# Fitting a nanobody to a MazF-family toxin

An oily patch surrounded by charges poses an awkward chemical problem: a binder must cover the hydrophobic side chains without leaving their polar neighbours stranded from water. This nanobody faced such a site on a type II toxin-antitoxin system PemK/MazF family toxin from the Bacteroidota/Chlorobiota group. Every structure and binding outcome here was computed, not measured.

Target: MVKRGEIYYDLRYEYPTLGNVDDKLIIILNKIYLPTQDIIAVPVATAKTSRKYNHGCNQRVGIFYLEANKDFFTNNTCVQLFVLNSGKTITEEKFQEKLNSKTMISKGILKSETIIKLVKCITDLKDDIPEFLHPFLF

Starting nanobody: QVQLVESGGGLVQAGGSLRLSCAASGITSPLAAMAWYRQDPGKQRALVARIFLRPSPHYDDSVKGRFTISRDNAKNTVHLQMNSLKPEDTAVYYCNAMSDYDLDLYWGQGTQVTVSS

Backbone model:
């Protein structure tokens, strides 16, 4: 039972690029969650400086930038939408296993206005997102 | 420490082809995105083509069907195959990359492409 914009701490997040495992905050992006569907989520990273990215959607690099203290995050934050390009998902079974083993921890949810802007940014990246993910995101 | 080095530019007649290459060195984390930009005198750099990890590239409308971007993730290289070249394609072309861990942006020094009529 996850909702779009929910934030989880994943202690063993696997990046698609290297298969490296790291702890990451992730944001749930599924438009409608059904219990048998894969979970679509992207990680976030603290931005070192705000000068790299414009506030909001940075379509050229697939980053949605959140200014510190405007939502859940206390630091300037890059939501890594480019990860959607990989087609990576988390199965319902694996997500529940992580919740049960406490390697996935619920942390909060984005404000509704942030979710609206985030969804628009995802829509602007639609052509970079594999088609099999589209029914779950749009 | 990260360095991007472009090669493959030069002079070519209209209708001809060039293949630009960009090699990344000093990499401490994987590259999430690689791209080619062009710069005309007195203008800002403009995106020509971009590729993430999956081959579903984005192209500027003016080059669709003529240019192809590809990347070799094992070698940290990106290529731009430029076919059916026009005099309007004349510019300095820059390689650009974004790391996936720290999200830093890196730029090459540029390579000149000149298309003669």
């Amino acid at each position: 039972m996850v909702k779009r914009g929910e934030i989880y701490y994943d202690l063993r997040y696997e990046y698609p690029t290297l298969g490296n495992v790291d702890d990451k905050l992730i944001i749930i992006l599924n438009k409608i969650y059904l219990p048998t569907q894969d979970i679509i989520a992207v990680p976030v990273a603290t931005a070192k400086t705000s000068r790299k990215y414009n506030h909001g959607c940075n379509q050229r690099v697939g980053i949605f930038y959140l200014e510190a203290n405007k939502d859940f995050f206390t630091n300037n934050t890059c939501v890594q939408l480019f990860v959607l390009n990989s087609g990576k998902t988390i199965t319902e079974e694996k997500f529940q296993e992580k919740l049960n083993s406490k390697t996935m921890i619920s942390k909060g949810i984005l404000k509704s206005e942030t979710i609206i802007k985030l969804v628009k940014c995802i829509t602007d990246l639609k052509d970079d997102i594999p088609e099999f993910l589209h029914p779950f995101l749009f | 420490q990260v360095q991007l080095v472009e090669s493959g530019g030069g002079l070519v007649q209209a209708g001809g082809s060039l293949r630009l290459s960009c090699a990344a060195s000093g990499i401490t984390s994987p590259l999430a995105a690689m791209a080619w930009y062009r710069q005309d005198p007195g203008k800002q750099r403009a995106l020509v083509a971009r590729i993430f990890l999956r081959p579903s590239p984005h192209y500027d409308d003016s080059v669709k069907g003529r240019f192809t971007i590809s990347r070799d993730n094992a070698k940290n290289t990106v290529h731009l195959q430029m076919n059916s070249l026009k005099p309007e394609d004349t510019a300095v072309y820059y390689c650009n990359a974004m790391s996936d861990y720290d999200l830093d942006l890196y730029w090459g020094q540029g390579t000149q492409v000149t298309v003669s009529s």

Residues are numbered sequentially along each chain, not by an antibody scheme. Each round made replacements in the binder's parent sequence, meaning the best design so far, and only improvements were carried forward.

## Round 1: P30F and Y101R

Binder P30, in CDR1, rested against target T17 and L18, while Y101, in CDR3, grazed target D22. With both replacements, the binder was predicted to outbind the parent sequence by far, and it became the new parent.

F30 kept the proline's partners, and R101 settled against target Y15. Arginine can lie flat on an aromatic ring, which may have helped, though neither replacement was tested alone.

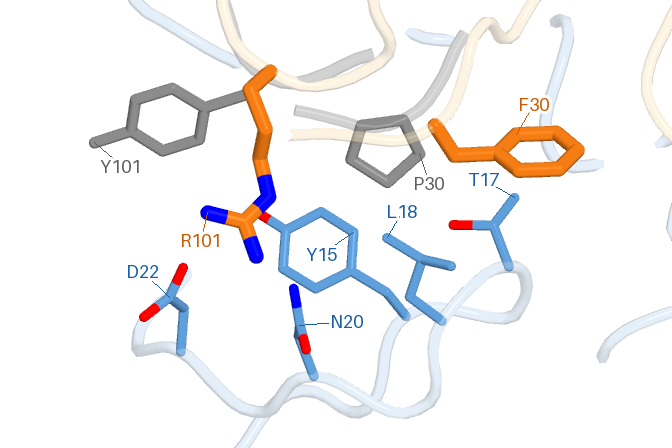
P30F and Y101R near target Y15, T17, L18 and D22, with old side chains gray, new ones orange and target residues blue. Throughout, dashed lines are the polar contacts of just the one model drawn; only those that persist from model to model count as bonds in the text.

## Round 2: A32V, L103P and L105F

Binder A32 touched target F82, and L105 brushed target Y53 and V61. Binder L103 packed against target I63, C78, Q80 and F82, with a backbone hydrogen bond to Y53. The modelled complex seemed far more loosely bound.

No reliable pose emerged. Proline lacks both leucine's reach and a backbone NH, making L103P a plausible culprit among the three.

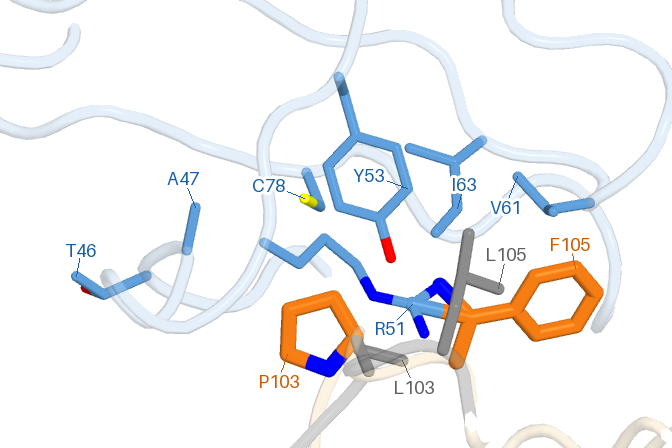
L103P and L105F near target Y53, V61, I63 and C78.

## Round 3: A32P, L53I and R54G

Binder A32 sat against target F82. In CDR2, L53 touched target T17 and S86, R54 touched target N85, S86 and P130, and both backbones bonded to N85. The predicted effect on binding was unfavorable.

P32 still met target F82, but I53 shifted toward target P16, F82 and V83, and G54 kept only its backbone bond. Losing the arginine's packing may have contributed.

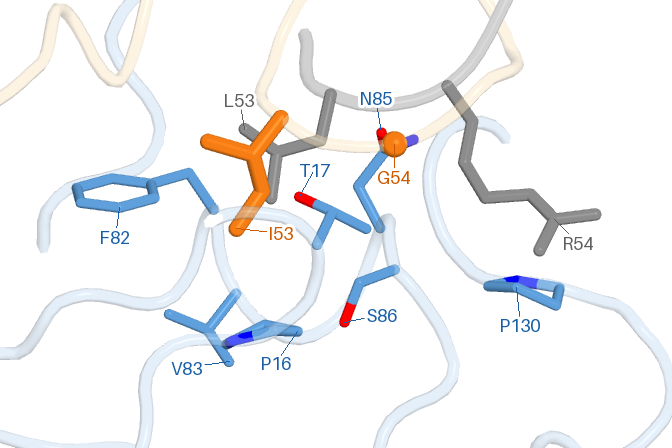
L53I and R54G near target P16, F82, N85, S86 and P130.

## Round 4: L53I and L105E

Binder L53 lay against target T17 and S86 and bonded to N85, while L105 skimmed target Y53 and V61. Under this variant, the interaction was predicted to be favored, and both replacements entered the parent sequence.

I53 preserved leucine's contacts. E105 formed a salt bridge with target R60, which also gained a hydrogen bond from binder Y37. Trading a marginal hydrophobic contact for a charge pair was the likelier source of the gain.

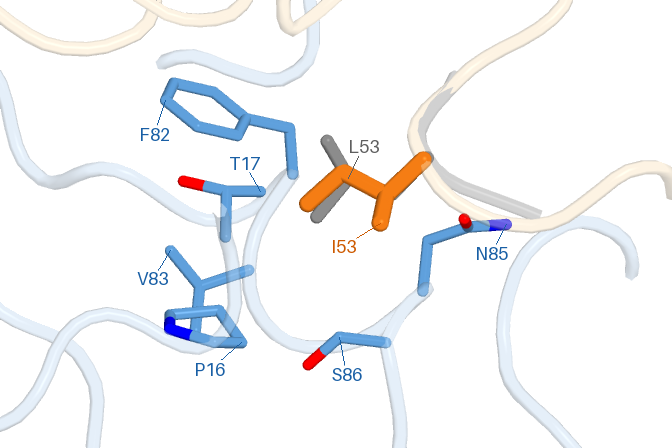
L53I near target T17, N85 and S86.

## Round 5: M98L and D100E

In CDR3, M98 covered target V61, I63 and F82, while D100 hydrogen-bonded to target T17 and touched F82. The computed consequence was roughly preserved binding, so the parent stood.

L98 held only target F82, whereas the longer E100 kept the T17 bond and reached target Y15. A loss and a gain may have cancelled.

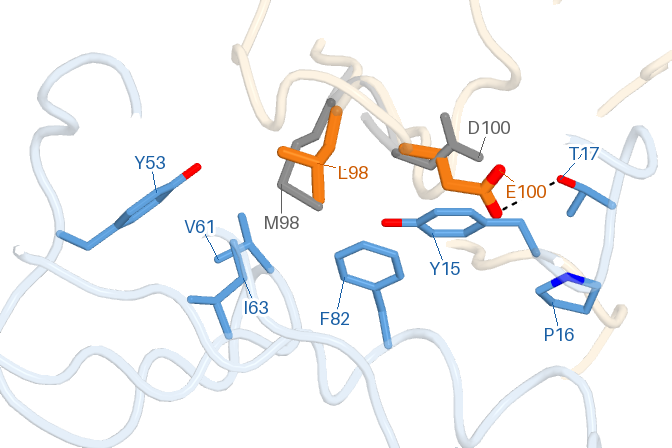
D100E and M98L near target Y15, T17, V61, I63 and F82.

## Round 6: F52T, I53R and L103Y

Binder F52, in CDR2, spanned target V61, F82, N85 and D128. I53 touched target T17 and S86, and L103 nestled among target I63, C78, Q80 and F82. When these replacements were modelled, binding went down sharply.

The complex had no dependable pose. Shrinking one hydrophobic contact, charging another and enlarging a third probably disturbed the fit, but the blame could not be divided.

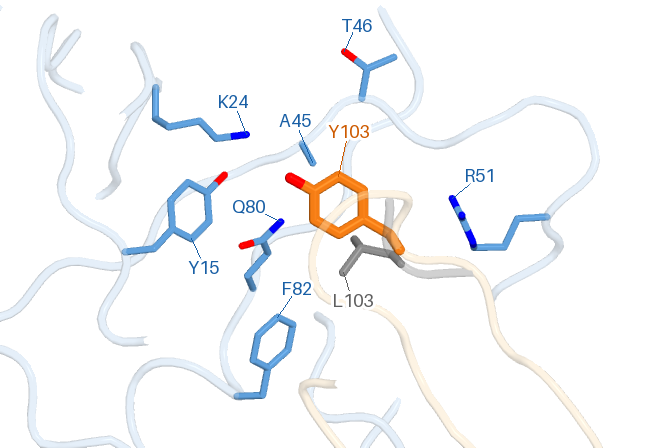
L103Y, laid onto the earlier design's pose, near target A45, Q80 and F82.

## Round 7: F52M and D102F

Binder F52 covered target V61, F82, N85 and D128, while D102 had a salt bridge to target K48 and a backbone bond to R51. The new binder was predicted to underperform the parent badly.

M52 missed target V61, F102 only grazed target K48, and binder R50 lost its bonds to the target backbone at Q59 and R60. Both the ring's breadth and the acid's charge may have mattered.

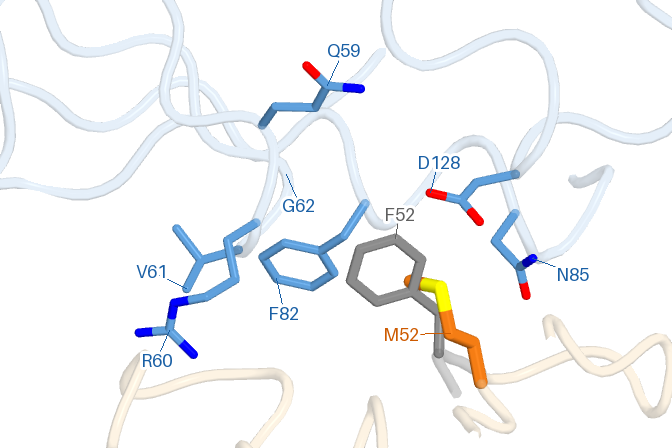
F52M near target V61, F82, N85 and D128.

## Round 8: I53Y and S56G

Binder I53 contacted target T17, S86 and N85, and S56 lightly touched target D127 and D128. The predicted complex seemed about as tightly bound, and neither replacement was kept.

The tyrosine added packing against target P16 and F82, but G56 made no lasting contact, and binder D100 lost its bond to target T17. There was apparently room for a ring, without net benefit in this pairing.

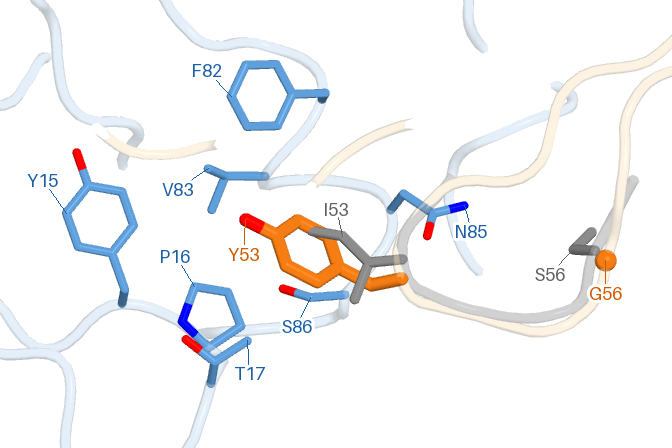
I53Y and S56G, with target P16, T17, F82, N85 and S86.

## Round 9: F30G, A33V and D100E

Binder F30 lay on target T17 and L18, A33 had no stable contact, and D100 bonded to target T17 and touched F82. The computed effect on binding was favorable, and all three joined the parent sequence.

G30 and V33 made only glancing contacts. E100 packed against target Y15 and T17, bonding to both the side chain and backbone of T17. Binder T28 gained a backbone bond to target N20, and S56 a hydrogen bond to target D128. Glycine may have let CDR1 settle differently while glutamate supplied reach. The ring from round 1 was evidently dispensable here.

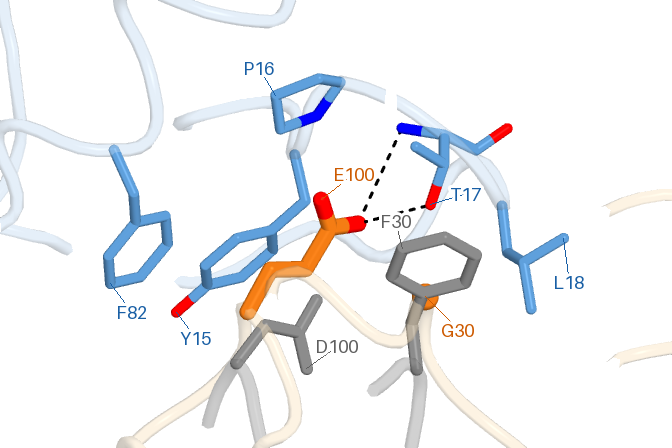
D100E and F30G near target Y15, P16, T17 and L18.

## Round 10: T28V and A32H

The backbone of binder T28 bonded to target N20, and A32 touched target F82. The interaction was predicted to be essentially unaffected, leaving the parent in place.

V28 lost contact, while H32 hydrogen-bonded to target N85 and the F82 backbone. The new bonds perhaps offset the lost one.

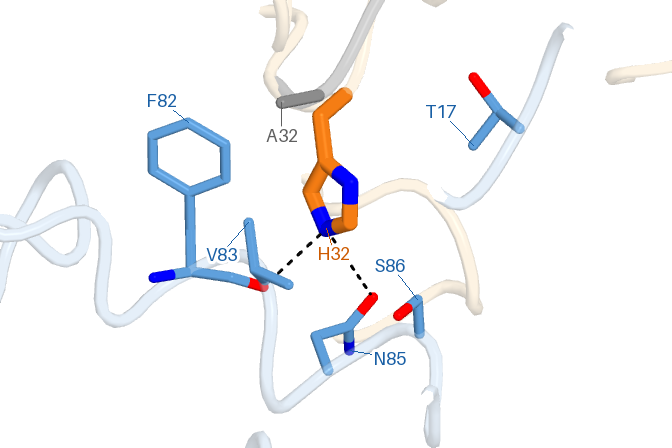
A32H near target F82, N85 and S86.

## Round 11: T28L, F52T and I53L

Binder T28 bonded to target N20, F52 covered target V61, F82, N85 and D128, and I53 touched target T17. The predicted consequence was greatly weakened binding.

L28 lost its bond, L53 moved toward target F82, and T52 merely brushed target N85. As in round 7, binder R50 let go of the target backbone, suggesting that F52 helped support it.

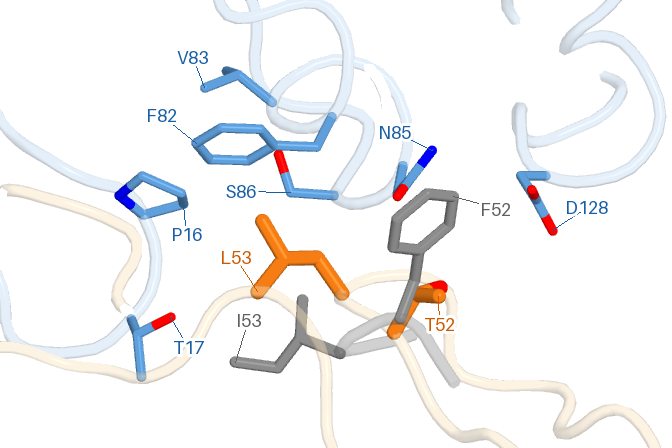
I53L and F52T near target F82, N85, S86 and D128.

## Round 12: S29F and L31F

In CDR1, S29 skimmed target L18 and N20, and L31 had no regular partner. With two phenylalanines there, predicted binding went down.

F29 reached target Y15 and N20, while F31 found nothing. Binder R101 lost its packing against target N20, so the added bulk may have disturbed existing contacts.

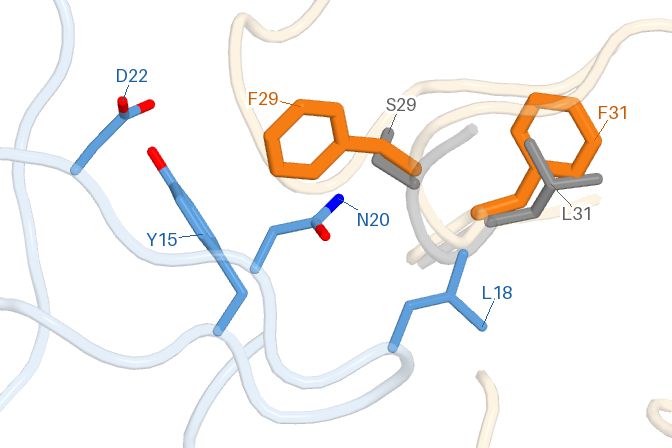
S29F and L31F near target Y15, L18, N20 and D22.

## Round 13: S29F and P57T

Binder S29 lay at the edge of target L18 and N20, and P57, in CDR2, made no consistent contact. The modelled binder appeared to fall far short of the parent.

Neither new side chain engaged the target, yet the pose shifted, and binder T28 and A32 lost their partners. Direct contacts did not explain this; altered loop shape might.

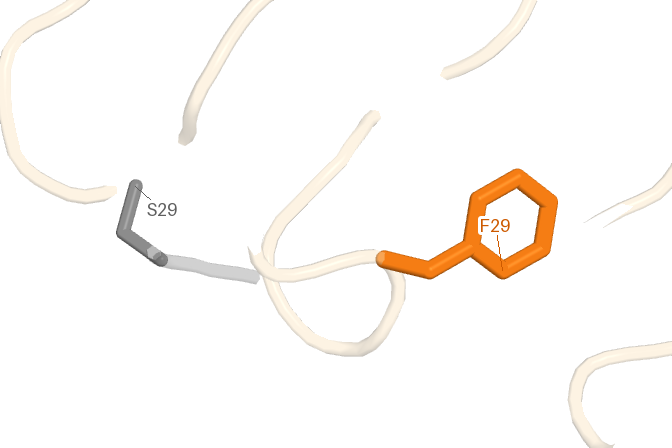
S29F, with the old binder laid onto the new pose and no target residue close enough to draw.

## Round 14: S29F and M98L

Binder S29 grazed target L18 and N20, while M98 packed against target I63 and F82. The computed complex seemed much more loosely bound.

L98 retained both partners, but F29 had none, and the pose moved again. M98L had been tolerated in round 5, so suspicion fell mainly on S29F.

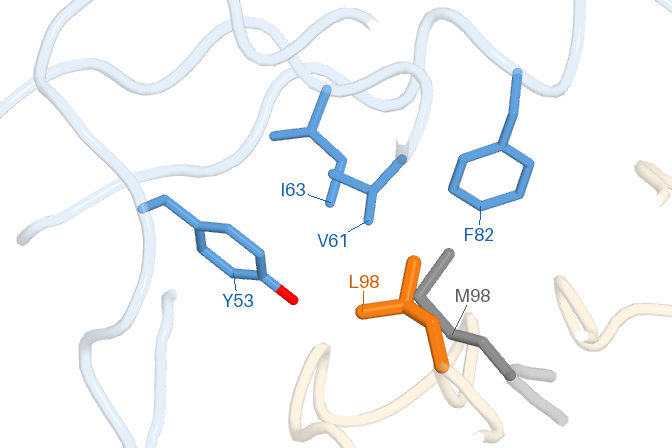
M98L near target V61, I63 and F82.

## Round 15: S56K and E100Q

Binder S56 hydrogen-bonded to target D128, and E100 lay against target Y15 while bonding to T17. The predicted effect was strongly unfavorable.

K56 moved to target D127. Q100 found target N20 and Q80 but lost the bond to the T17 backbone, and binder T28 released target N20. The new polar contacts apparently could not substitute for the old arrangement.

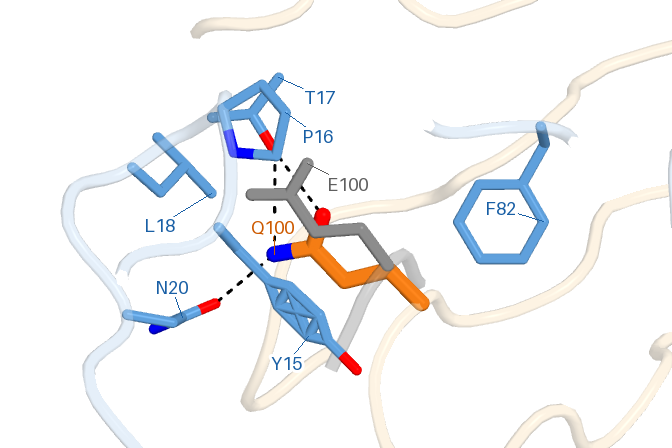
E100Q near target Y15, T17, N20 and F82.

## Round 16: G30E and R101H

Binder G30 brushed target T17 and L18, while R101 lay against target Y15 and N20 and formed a salt bridge with D22. Under this variant, the interaction was predicted to be disfavored.

E30 packed against target T17 and L18. H101 kept arginine's packing but not its salt bridge, a plausible cost of a shorter, mostly neutral side chain.

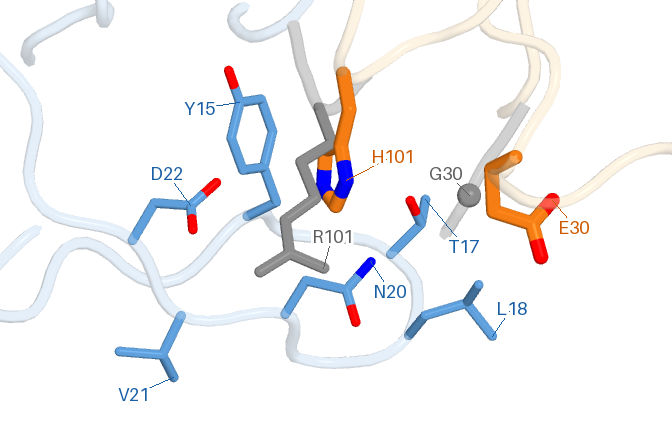
R101H and G30E near target Y15, T17, L18, N20 and D22.

## Round 17: F52I and I53V

Binder F52 spanned target V61, F82, N85 and D128, and I53 touched target T17 and bonded to N85. The modelled consequence was much weaker binding.

V53 kept those contacts, but I52 lost target V61 and F82. Hydrophobicity alone seemed insufficient without the ring's reach.

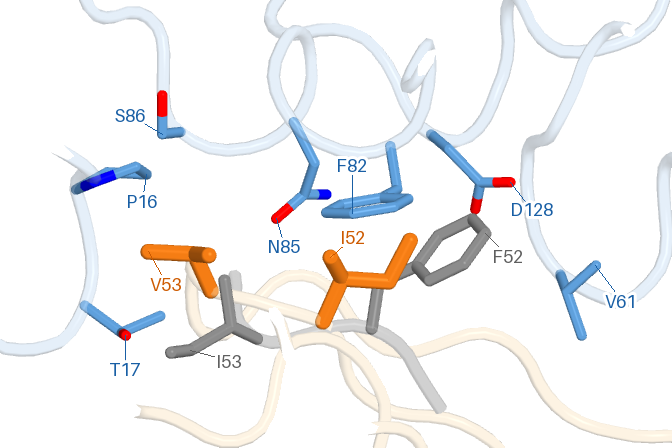
F52I and I53V near target T17, V61, F82, N85 and D128.

## Round 18: S29Y and E100R

Binder S29 lightly met target L18 and N20, while E100 contacted target Y15 and T17. With these replacements, predicted binding dropped steeply.

Y29 packed against target N20. R100 still bonded to target T17 but left Y15, and binder T28 and S56 lost their hydrogen bonds. Either the bulk at 29 or the charge reversal could have been responsible.

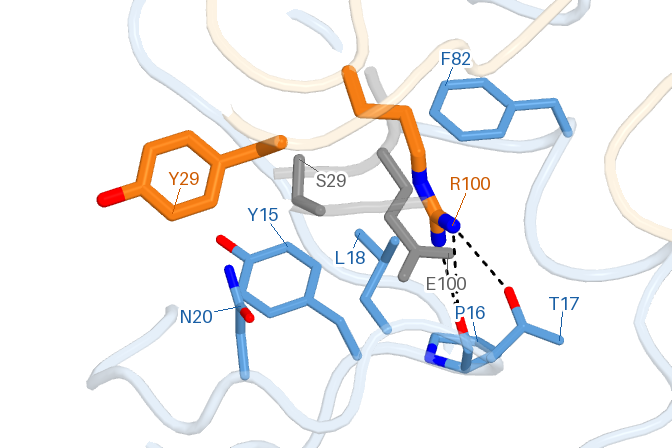
E100R and S29Y near target Y15, P16, T17, L18 and N20.

## What this target wants

The best design came from round 9 and was predicted, with a confident interface, to bind far better than the start. It carried P30G, A33V, L53I, D100E, Y101R and L105E.

Final nanobody: QVQLVESGGGLVQAGGSLRLSCAASGITSGLAVMAWYRQDPGKQRALVARIFIRPSPHYDDSVKGRFTISRDNAKNTVHLQMNSLKPEDTAVYYCNAMSERDLDEYWGQGTQVTVSS

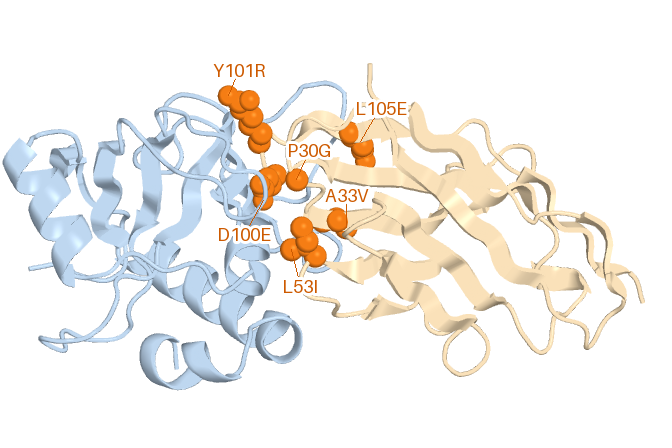
The final complex, with the target pale blue, the binder pale orange and side chains that differ from the start as orange spheres.

The predictions favored a hydrophobic centre around target F82, with binder F52 reaching V61, L103 lying among A45, I63, C78 and Q80, and M98 alongside. Around it, they favored well-placed polar groups: binder E100 at target T17, R101 at Y15 and D22, R50 and S56 at D128, and D102 and D104 at the lysines K24 and K48. The backbones of binder I53 and R54 held target N85. E105 arrived with a predicted gain, although its salt bridge was not among the final contacts.

The predictions argued against replacing binder F52 or L103, putting an aromatic ring at 29, or removing the acid at 100. Because replacements always came in groups, these remained inferences from recurring patterns. New contacts often failed to improve predicted binding when established ones were lost.